# Shaping a helical minibinder against a bacterial acetyltransferase

A methionine sits in a loop of this bacterial acetyltransferase, offering a flexible, oily side chain among polar neighbours. It marks one side of the binding site. Elsewhere, a helical stretch presents aromatic and aliphatic residues interspersed with charges.

Target sequence: MIKPTETDFPRLIDIWEKSVTATHDFISGEYIKKIKSLLPEFFEIVDLYAATISEHGIIGFSGIAEGKIEMLFIDPRWFGQGTGKLLVEHAIKKINATQVDVNEQNTGAYKFYRKMGFRIVSRSETDSMGKPYPILHLSYQPSGTLNTAKS

Starting binder, 88 residues: MTREELKEKFKEVFKEAMKKWDKVIKELLELKREGKIEFEDYKKKFRLLIKIYDELMFYKMNLDSFSDEEIKDIIDSMEEFIYKFKLN

Predicted complex (target, then binder):
């Protein structure tokens, strides 16, 4: 686990683009181009951490701000090999980032964080413009203290 | 108003909302570059603008799934953003 510098940004941007393209149905090229052009600004407002593999370099990264995982992206060539788990465990244990927000429609992301021990603590029905845009607010809950979990 | 007329209105207002969004993000980045905004305030406004962008794209991507009443409400919200949103 390393702290990326500006010289790593092209690799992080490449990972972001490949990850988003591989995990989202028909995201428009316009969306990708717009957000990609703003990634350096995004990188300024989070703390970046990168997972590396010996001799292969950076294969995934997280962006963390104020106890929340704001970004989590993995090179698709390394999907299913524990890189996401490594990044999230580092966020929880080393950085004390225990919150994440997931669009309710992103069931894959929800399932991933739930498997990692995150649980829904609230749900926002509406977006910043007051329209339906449901967001699940998740928090890491160690020790398995669910209300009726033992029942 | 027919559903097709609502969808055409949505597309028109969406285009104007995107023009407004492009203008506002440019203004925010200029304020940061010129040192005219506190960094904590910059961060909050940048996050808000990215969230608004994602929401606008969500409306476009899911237009066919909304009811006529939902489309009307979304158009009103985009118009509010166009005419009332301020960085200050």
């Amino acid at each position: 686990m390393i702290k990326p510098t500006e010289t790593d940004f092209p690799r992080l941007i490449d990972i972001w683009e490949k990850s988003v393209t591989a995990t989202h149905d028909f995201i428009s090229g316009e969306y990708i181009k717009k957000i990609k052009s703003l990634l350096p600004e995004f990188f300024e407002i989070v703390d970046l951490y990168a997972a590396t593999i010996s001799e292969h370099g950076i294969i995934g990264f997280s962006g963390i701000a104020e106890g929340k995982i704001e970004m989590l992206f993995i090179d698709p060539r390394w999907f299913g090999q524990g890189t996401g788990k490594l990044l999230v465990e580092h966020a929880i244990k080393k950085i004390n980032a225990t919150q994440v927000d997931v669009n309710e429609q992103n069931t894959g992301a929800y399932k991933f964080y739930r498997k990692m021990g995150f649980r829904i603590v609230s749900r926002s029905e509406t977006d910043s413009m007051g329209k339906p845009y449901p967001i699940l607010h998740l928090s890491y809950q160690p020790s398995g203290t669910l209300n009726t979990a033992k029942s | 108003m027919t559903r097709e007329e609502l969808k055409e209105k949505f597309k028109e207002v969406f285009k104007e909302a995107m023009k407004k969004w492009d203008k506002v993000i440019k203004e925010l980045l200029e304020l940061k570059r010129e040192g005219k905004i506190e960094f904590e305030d910059y961060k909050k406004k940048f996050r808000l603008l990215i969230k608004i962008y994602d929401e606008l794209m969500f409306y476009k991507m899911n237009l066919d799934s909304f009811s006529d009443e939902e489309i009307k409400d979304i158009i009103d919200s985009m118009e509010e953003f166009i005419y009332k949103f301020k960085l200050n």

All structures and changes in binding described here are computed, and none is measured.

The binder has three helices. The first meets target Lys34, Glu41 and Glu44, the second runs across the site, and the third reaches target Met129 and Lys131. Each step makes one swap in the reference, meaning the best design so far.

## K32R

K32R is predicted to be a non-event for binding. Binder Lys32, in the first helix, forms a salt bridge with target Glu44, and arginine preserves both the charge and the bridge. Binder Phe39 also meets target Ile45, without evident benefit. Lysine stays.

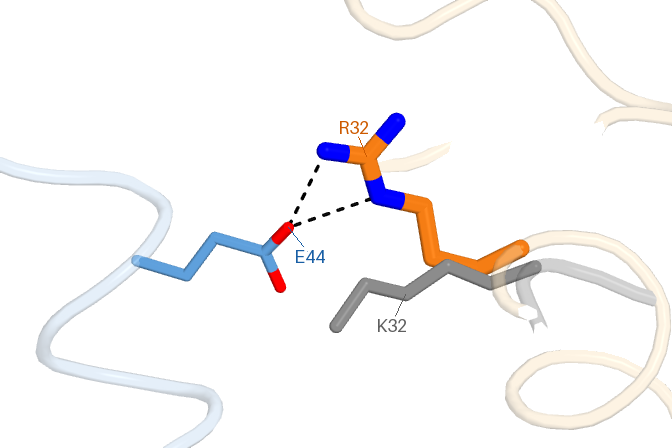
K32R beside target Glu44, with the old side chain gray, the new one orange and target residues blue. Dashes in these pictures mark polar contacts in a single prediction; the description keeps to bonds found in a majority of the models.

## K51S

K51S moves predicted binding neither up nor down. In the second helix, binder Lys51 only grazes target Ser128, as does the much shorter serine. The long, charged side chain apparently contributes little, and the reference is unchanged.

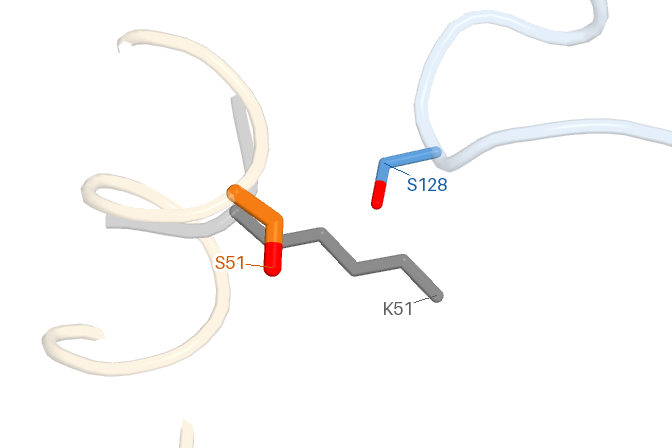
K51S near target Ser128.

## M61F

The binder bearing M61F is expected to engage the target about as tightly as the reference does. Binder Met61, late in the second helix, skims target Phe26. Phenylalanine makes fuller contact, and binder Met57 reaches target Glu30, but these additions do not earn the swap a place.

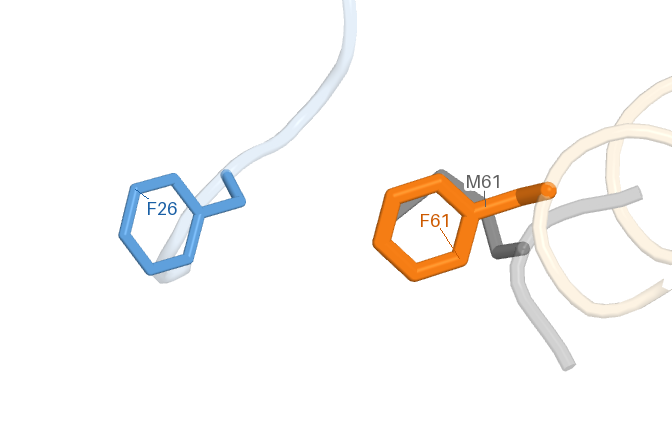
M61F beside target Phe26.

## M57W

In the modelled complex, the M57W variant binds more favorably than the reference. Binder Met57, in the second helix, rests against target Tyr31. Tryptophan keeps that contact and extends to target Ser28 and Glu30. Elsewhere, binder Phe46 meets target Leu38, and binder Ile52 meets target Met129.

The broad, rigid indole ring probably covers this surface more fully than a narrow methionine can. The design with Trp57 becomes the reference.

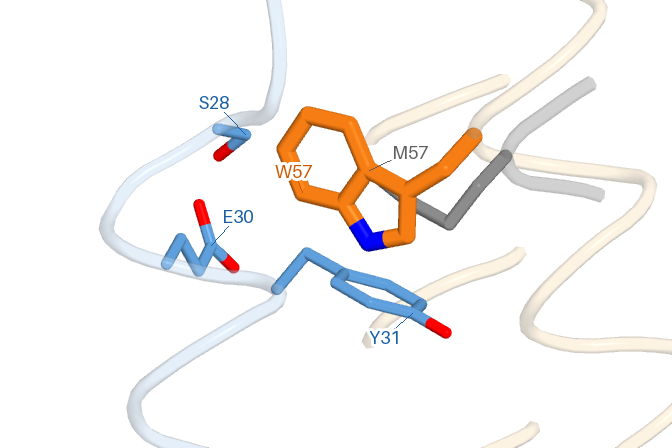
M57W with target Ser28, Glu30 and Tyr31.

## K43R

Against the reference, the K43R variant roughly ties on predicted affinity. Binder Lys43, in the second helix, lies against target Ile45. Arginine retains this contact and forms a salt bridge with target Glu66, while binder Phe81 meets target Met129. Desolvating a charged pair can cost as much as the pair returns, which may explain the tie. Lysine is retained.

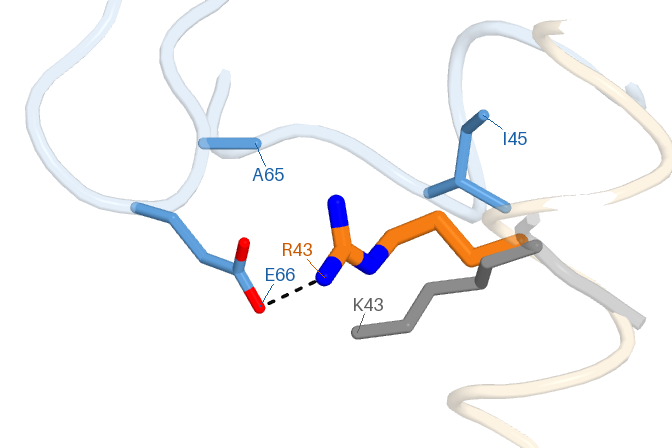
K43R with target Ile45, Ala65 and Glu66.

## Y42H

Carrying Y42H, the binder is predicted to bind much like the reference. Binder Tyr42, in the second helix, leans on target Ile45, whereas the smaller histidine merely brushes target Glu41. A salt bridge appears between binder Arg47 and target Glu66, so either the tyrosine contact is worth little or its loss is offset. The swap is set aside.

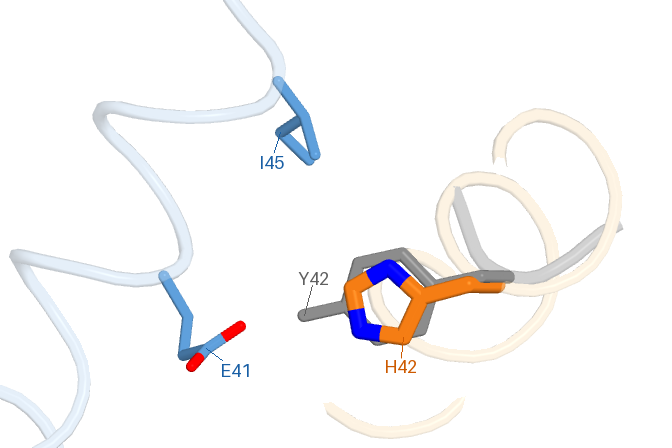
Y42H near target Glu41 and Ile45.

## L48F

By the prediction, L48F is neutral for binding. Binder Leu48, in the second helix, makes only glancing contact with target Ser128, and phenylalanine gets no further. Extra hydrophobic bulk seems to have nothing to cover here, and leucine remains.

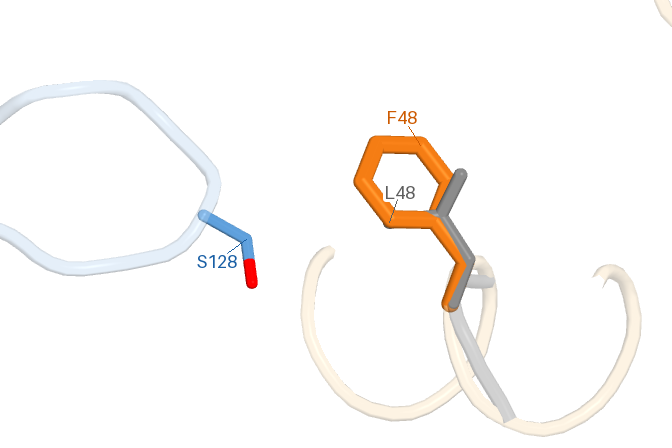
L48F near target Ser128.

## M78L

M78L leaves computed binding essentially where it was. At this position in the binder's third helix, methionine and leucine both sit at the fringe of target Met129. Binder Phe81 comes against that same residue, with no clear gain. The reference keeps Met78.

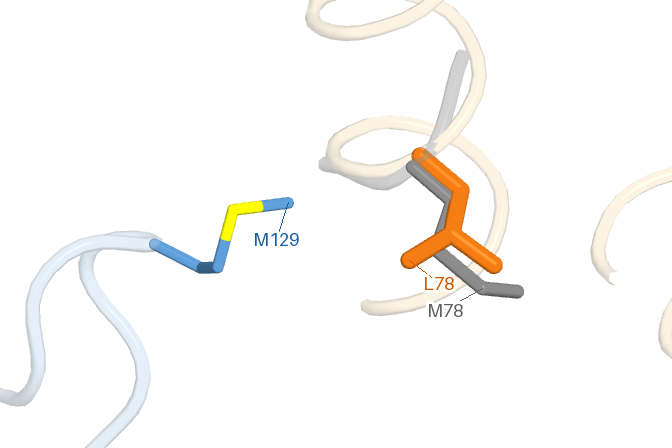
M78L near target Met129.

## E55D

The binder bearing E55D is predicted to engage the target more tightly than the reference does. Binder Glu55, in the second helix, hydrogen-bonds to the side chain of target Ser128 and the backbones of target Ser128 and Met129. It also lies close to the like charge of target Asp127.

Aspartate keeps the bonds to Ser128, loses the one to Met129, and remains near Asp127, so the contacts alone do not explain the gain. Possibly the shorter side chain gives up less freedom when it binds. Asp55 joins Trp57 in the reference.

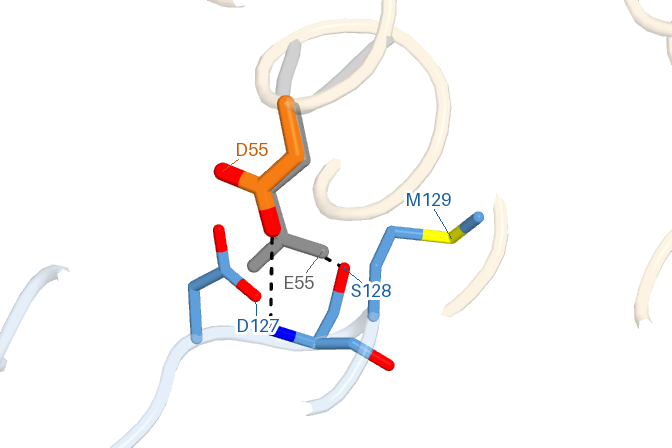
E55D with target Asp127, Ser128 and Met129.

## D22I

In the computed complex, the D22I variant binds far less favorably than the reference. Binder Asp22, in the first helix, forms a salt bridge with target Lys34. Isoleucine touches the lysine but cannot balance its charge.

The changes spread: binder Trp21 loses target Lys34, binder Phe39 leaves target Glu44, and binder Arg47 loses its hydrogen bond to the backbone of target Ile45. Binder Trp57 reaches target Ile27, while binder Lys51 approaches the like charge of target Lys68. The salt bridge plausibly helps position the whole binder, and Asp22 stays.

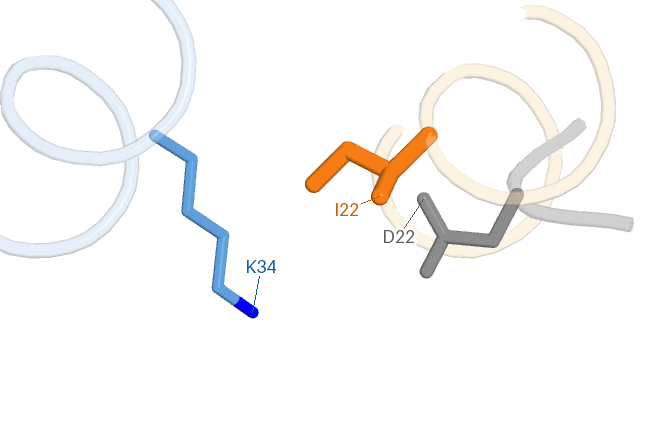
D22I beside target Lys34.

## K32L

On predicted affinity, the K32L variant draws level with the reference. Leucine removes the salt bridge from binder Lys32 to target Glu44 and finds no lasting contact of its own. Binder Phe39 also parts from that glutamate. Since lysine, arginine and leucine fare alike, this bridge appears dispensable, unlike the one at Asp22. The swap is not adopted.

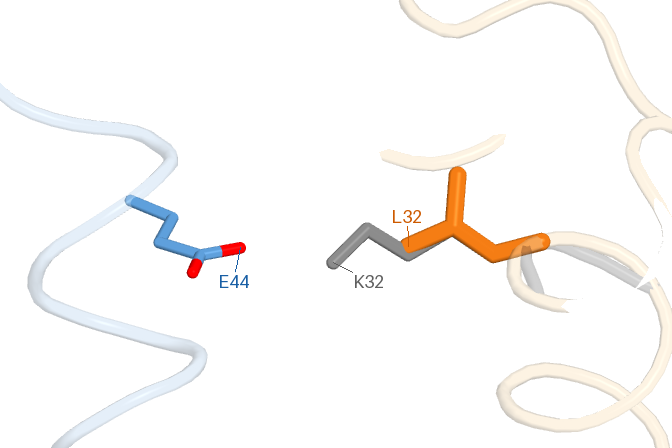
K32L near target Glu44.

## M61K

With M61K, the binder is expected to bind about as well as the reference. In the current reference, binder Met61 has settled against target Phe26, while lysine holds no persistent contact with the target. The methionine contact therefore seems to contribute little, though nothing is gained by replacing it.

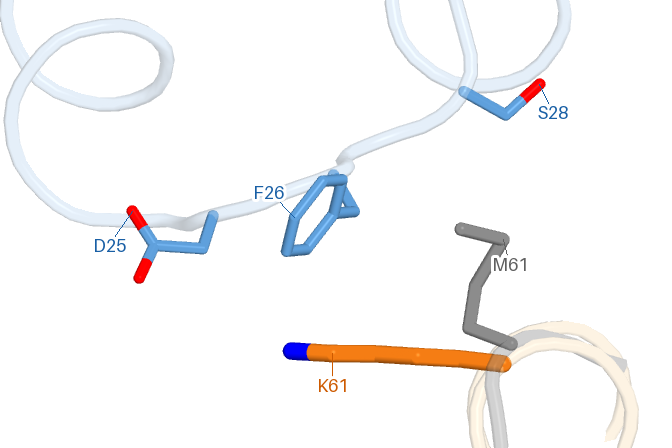
M61K near target Asp25, Phe26 and Ser28.

## R47F

R47F amounts to no clear change in predicted binding. Binder Arg47, in the second helix, rests on target Ile45 and hydrogen-bonds to its backbone. Phenylalanine gives up that bond but spreads across target Phe42, Ile45, Val46, Ala65 and Glu70, while binder Phe39 loses target Glu44. The added nonpolar contact may simply repay what is lost. Arginine is kept.

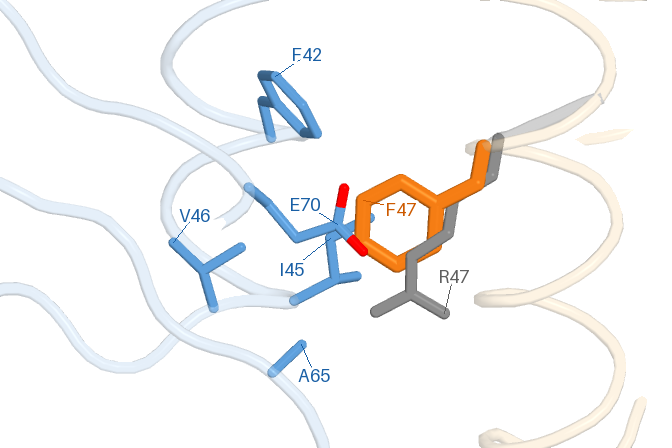
R47F with target Phe42, Ile45, Val46, Ala65 and Glu70.

## M61Y

M61Y pushes modelled binding in neither direction. Like binder Met61, tyrosine contacts target Phe26, and it adds target Ile27 and a hydrogen bond to the backbone of target Ser28. Binder Phe39 again loses target Glu44. With methionine, phenylalanine, lysine and tyrosine all faring similarly, position 61 looks permissive. Methionine stays.

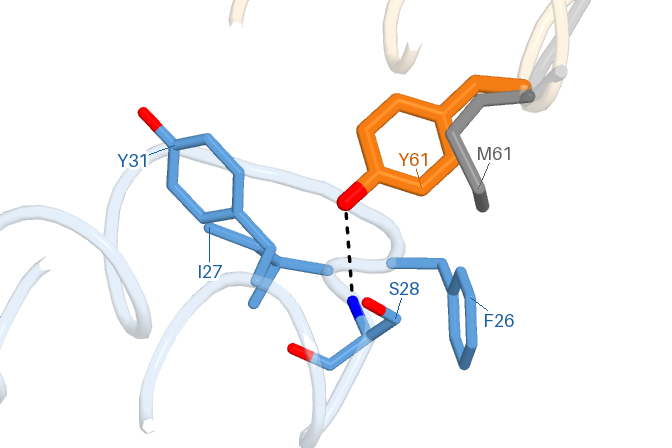
M61Y with target Phe26, Ile27, Ser28 and Tyr31.

## Y59Q

The binder bearing Y59Q is predicted to hold the target less tightly than the reference does. Binder Tyr59, in the second helix, hydrogen-bonds to target Asp127 and lies against target Met129, Lys131 and Tyr133. Glutamine manages only faint contact with Met129 and Lys131.

Binder Asp55 and Arg47 also lose their hydrogen bonds to the target backbone, and binder Phe66 leaves target Tyr133. Tyrosine probably suits this loop because its ring fills space while placing a hydroxyl within reach of the aspartate. It remains in the reference.

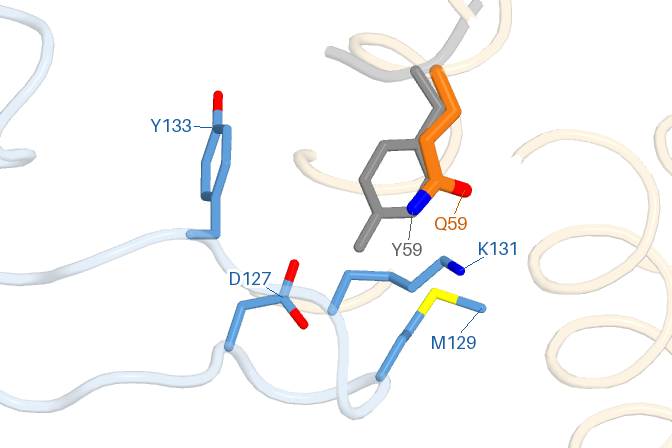
Y59Q with target Asp127, Met129, Lys131 and Tyr133.

## Y53R

In the predicted complex, the Y53R variant binds much less favorably than the reference. Binder Tyr53, in the second helix, nestles against target Tyr31, Lys34 and Ile35. Arginine keeps the latter two but loses Tyr31. Binder Asp54 also loses its close fit against Tyr31, binder Trp57 leaves target Glu30, and the bond from binder Arg47 to the target backbone disappears.

Losing an aromatic ring and placing a positive charge beside target Lys34 may both contribute. Tyr53 is retained.

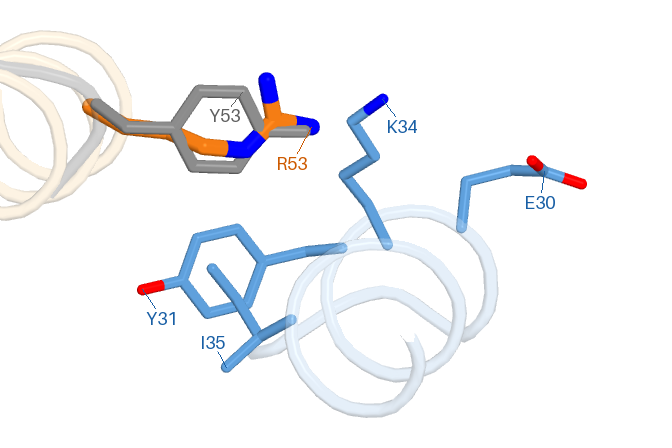
Y53R with target Glu30, Tyr31, Lys34 and Ile35.

## What the target wants from a binder

The best design carries M57W and E55D, and its predicted binding is far better than that of the starting design, with a confidently modelled interface.

Final sequence: MTREELKEKFKEVFKEAMKKWDKVIKELLELKREGKIEFEDYKKKFRLLIKIYDDLWFYKMNLDSFSDEEIKDIIDSMEEFIYKFKLN

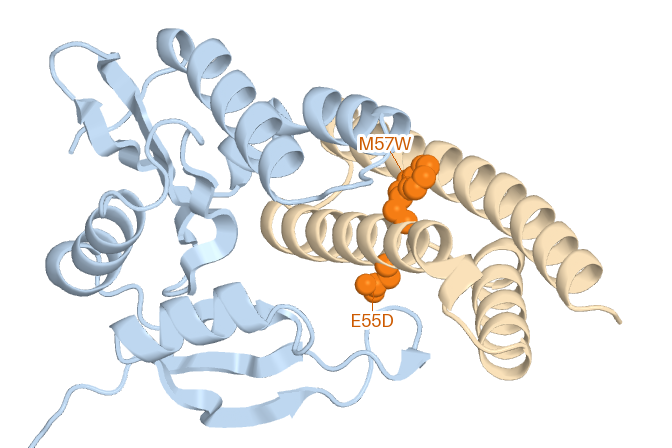
The final complex, with the target pale blue, the binder pale orange and the side chains that differ from the start shown as orange spheres.

The predictions favor a binder anchored in two regions. Around target Tyr31 and Lys34, they favor an acid at binder position 22 to pair with the lysine, tyrosine at 53 against the helix, and a broad tryptophan at 57 covering target Ser28, Glu30 and Tyr31. At the target loop around Met129, they favor tyrosine at binder position 59 and the shorter acid, aspartate, at 55. Binder Phe46 and Ile50 supply hydrophobic contact with target Phe42, although no step tests their importance.

Binder positions 32, 42, 43, 47, 48, 51, 61 and 78 tolerate the swaps tried, and extra contacts there bring no clear predicted gain. The changes to avoid, according to the models, are a hydrophobic replacement for Asp22, a positive charge in place of Tyr53, and a flexible polar side chain in place of Tyr59.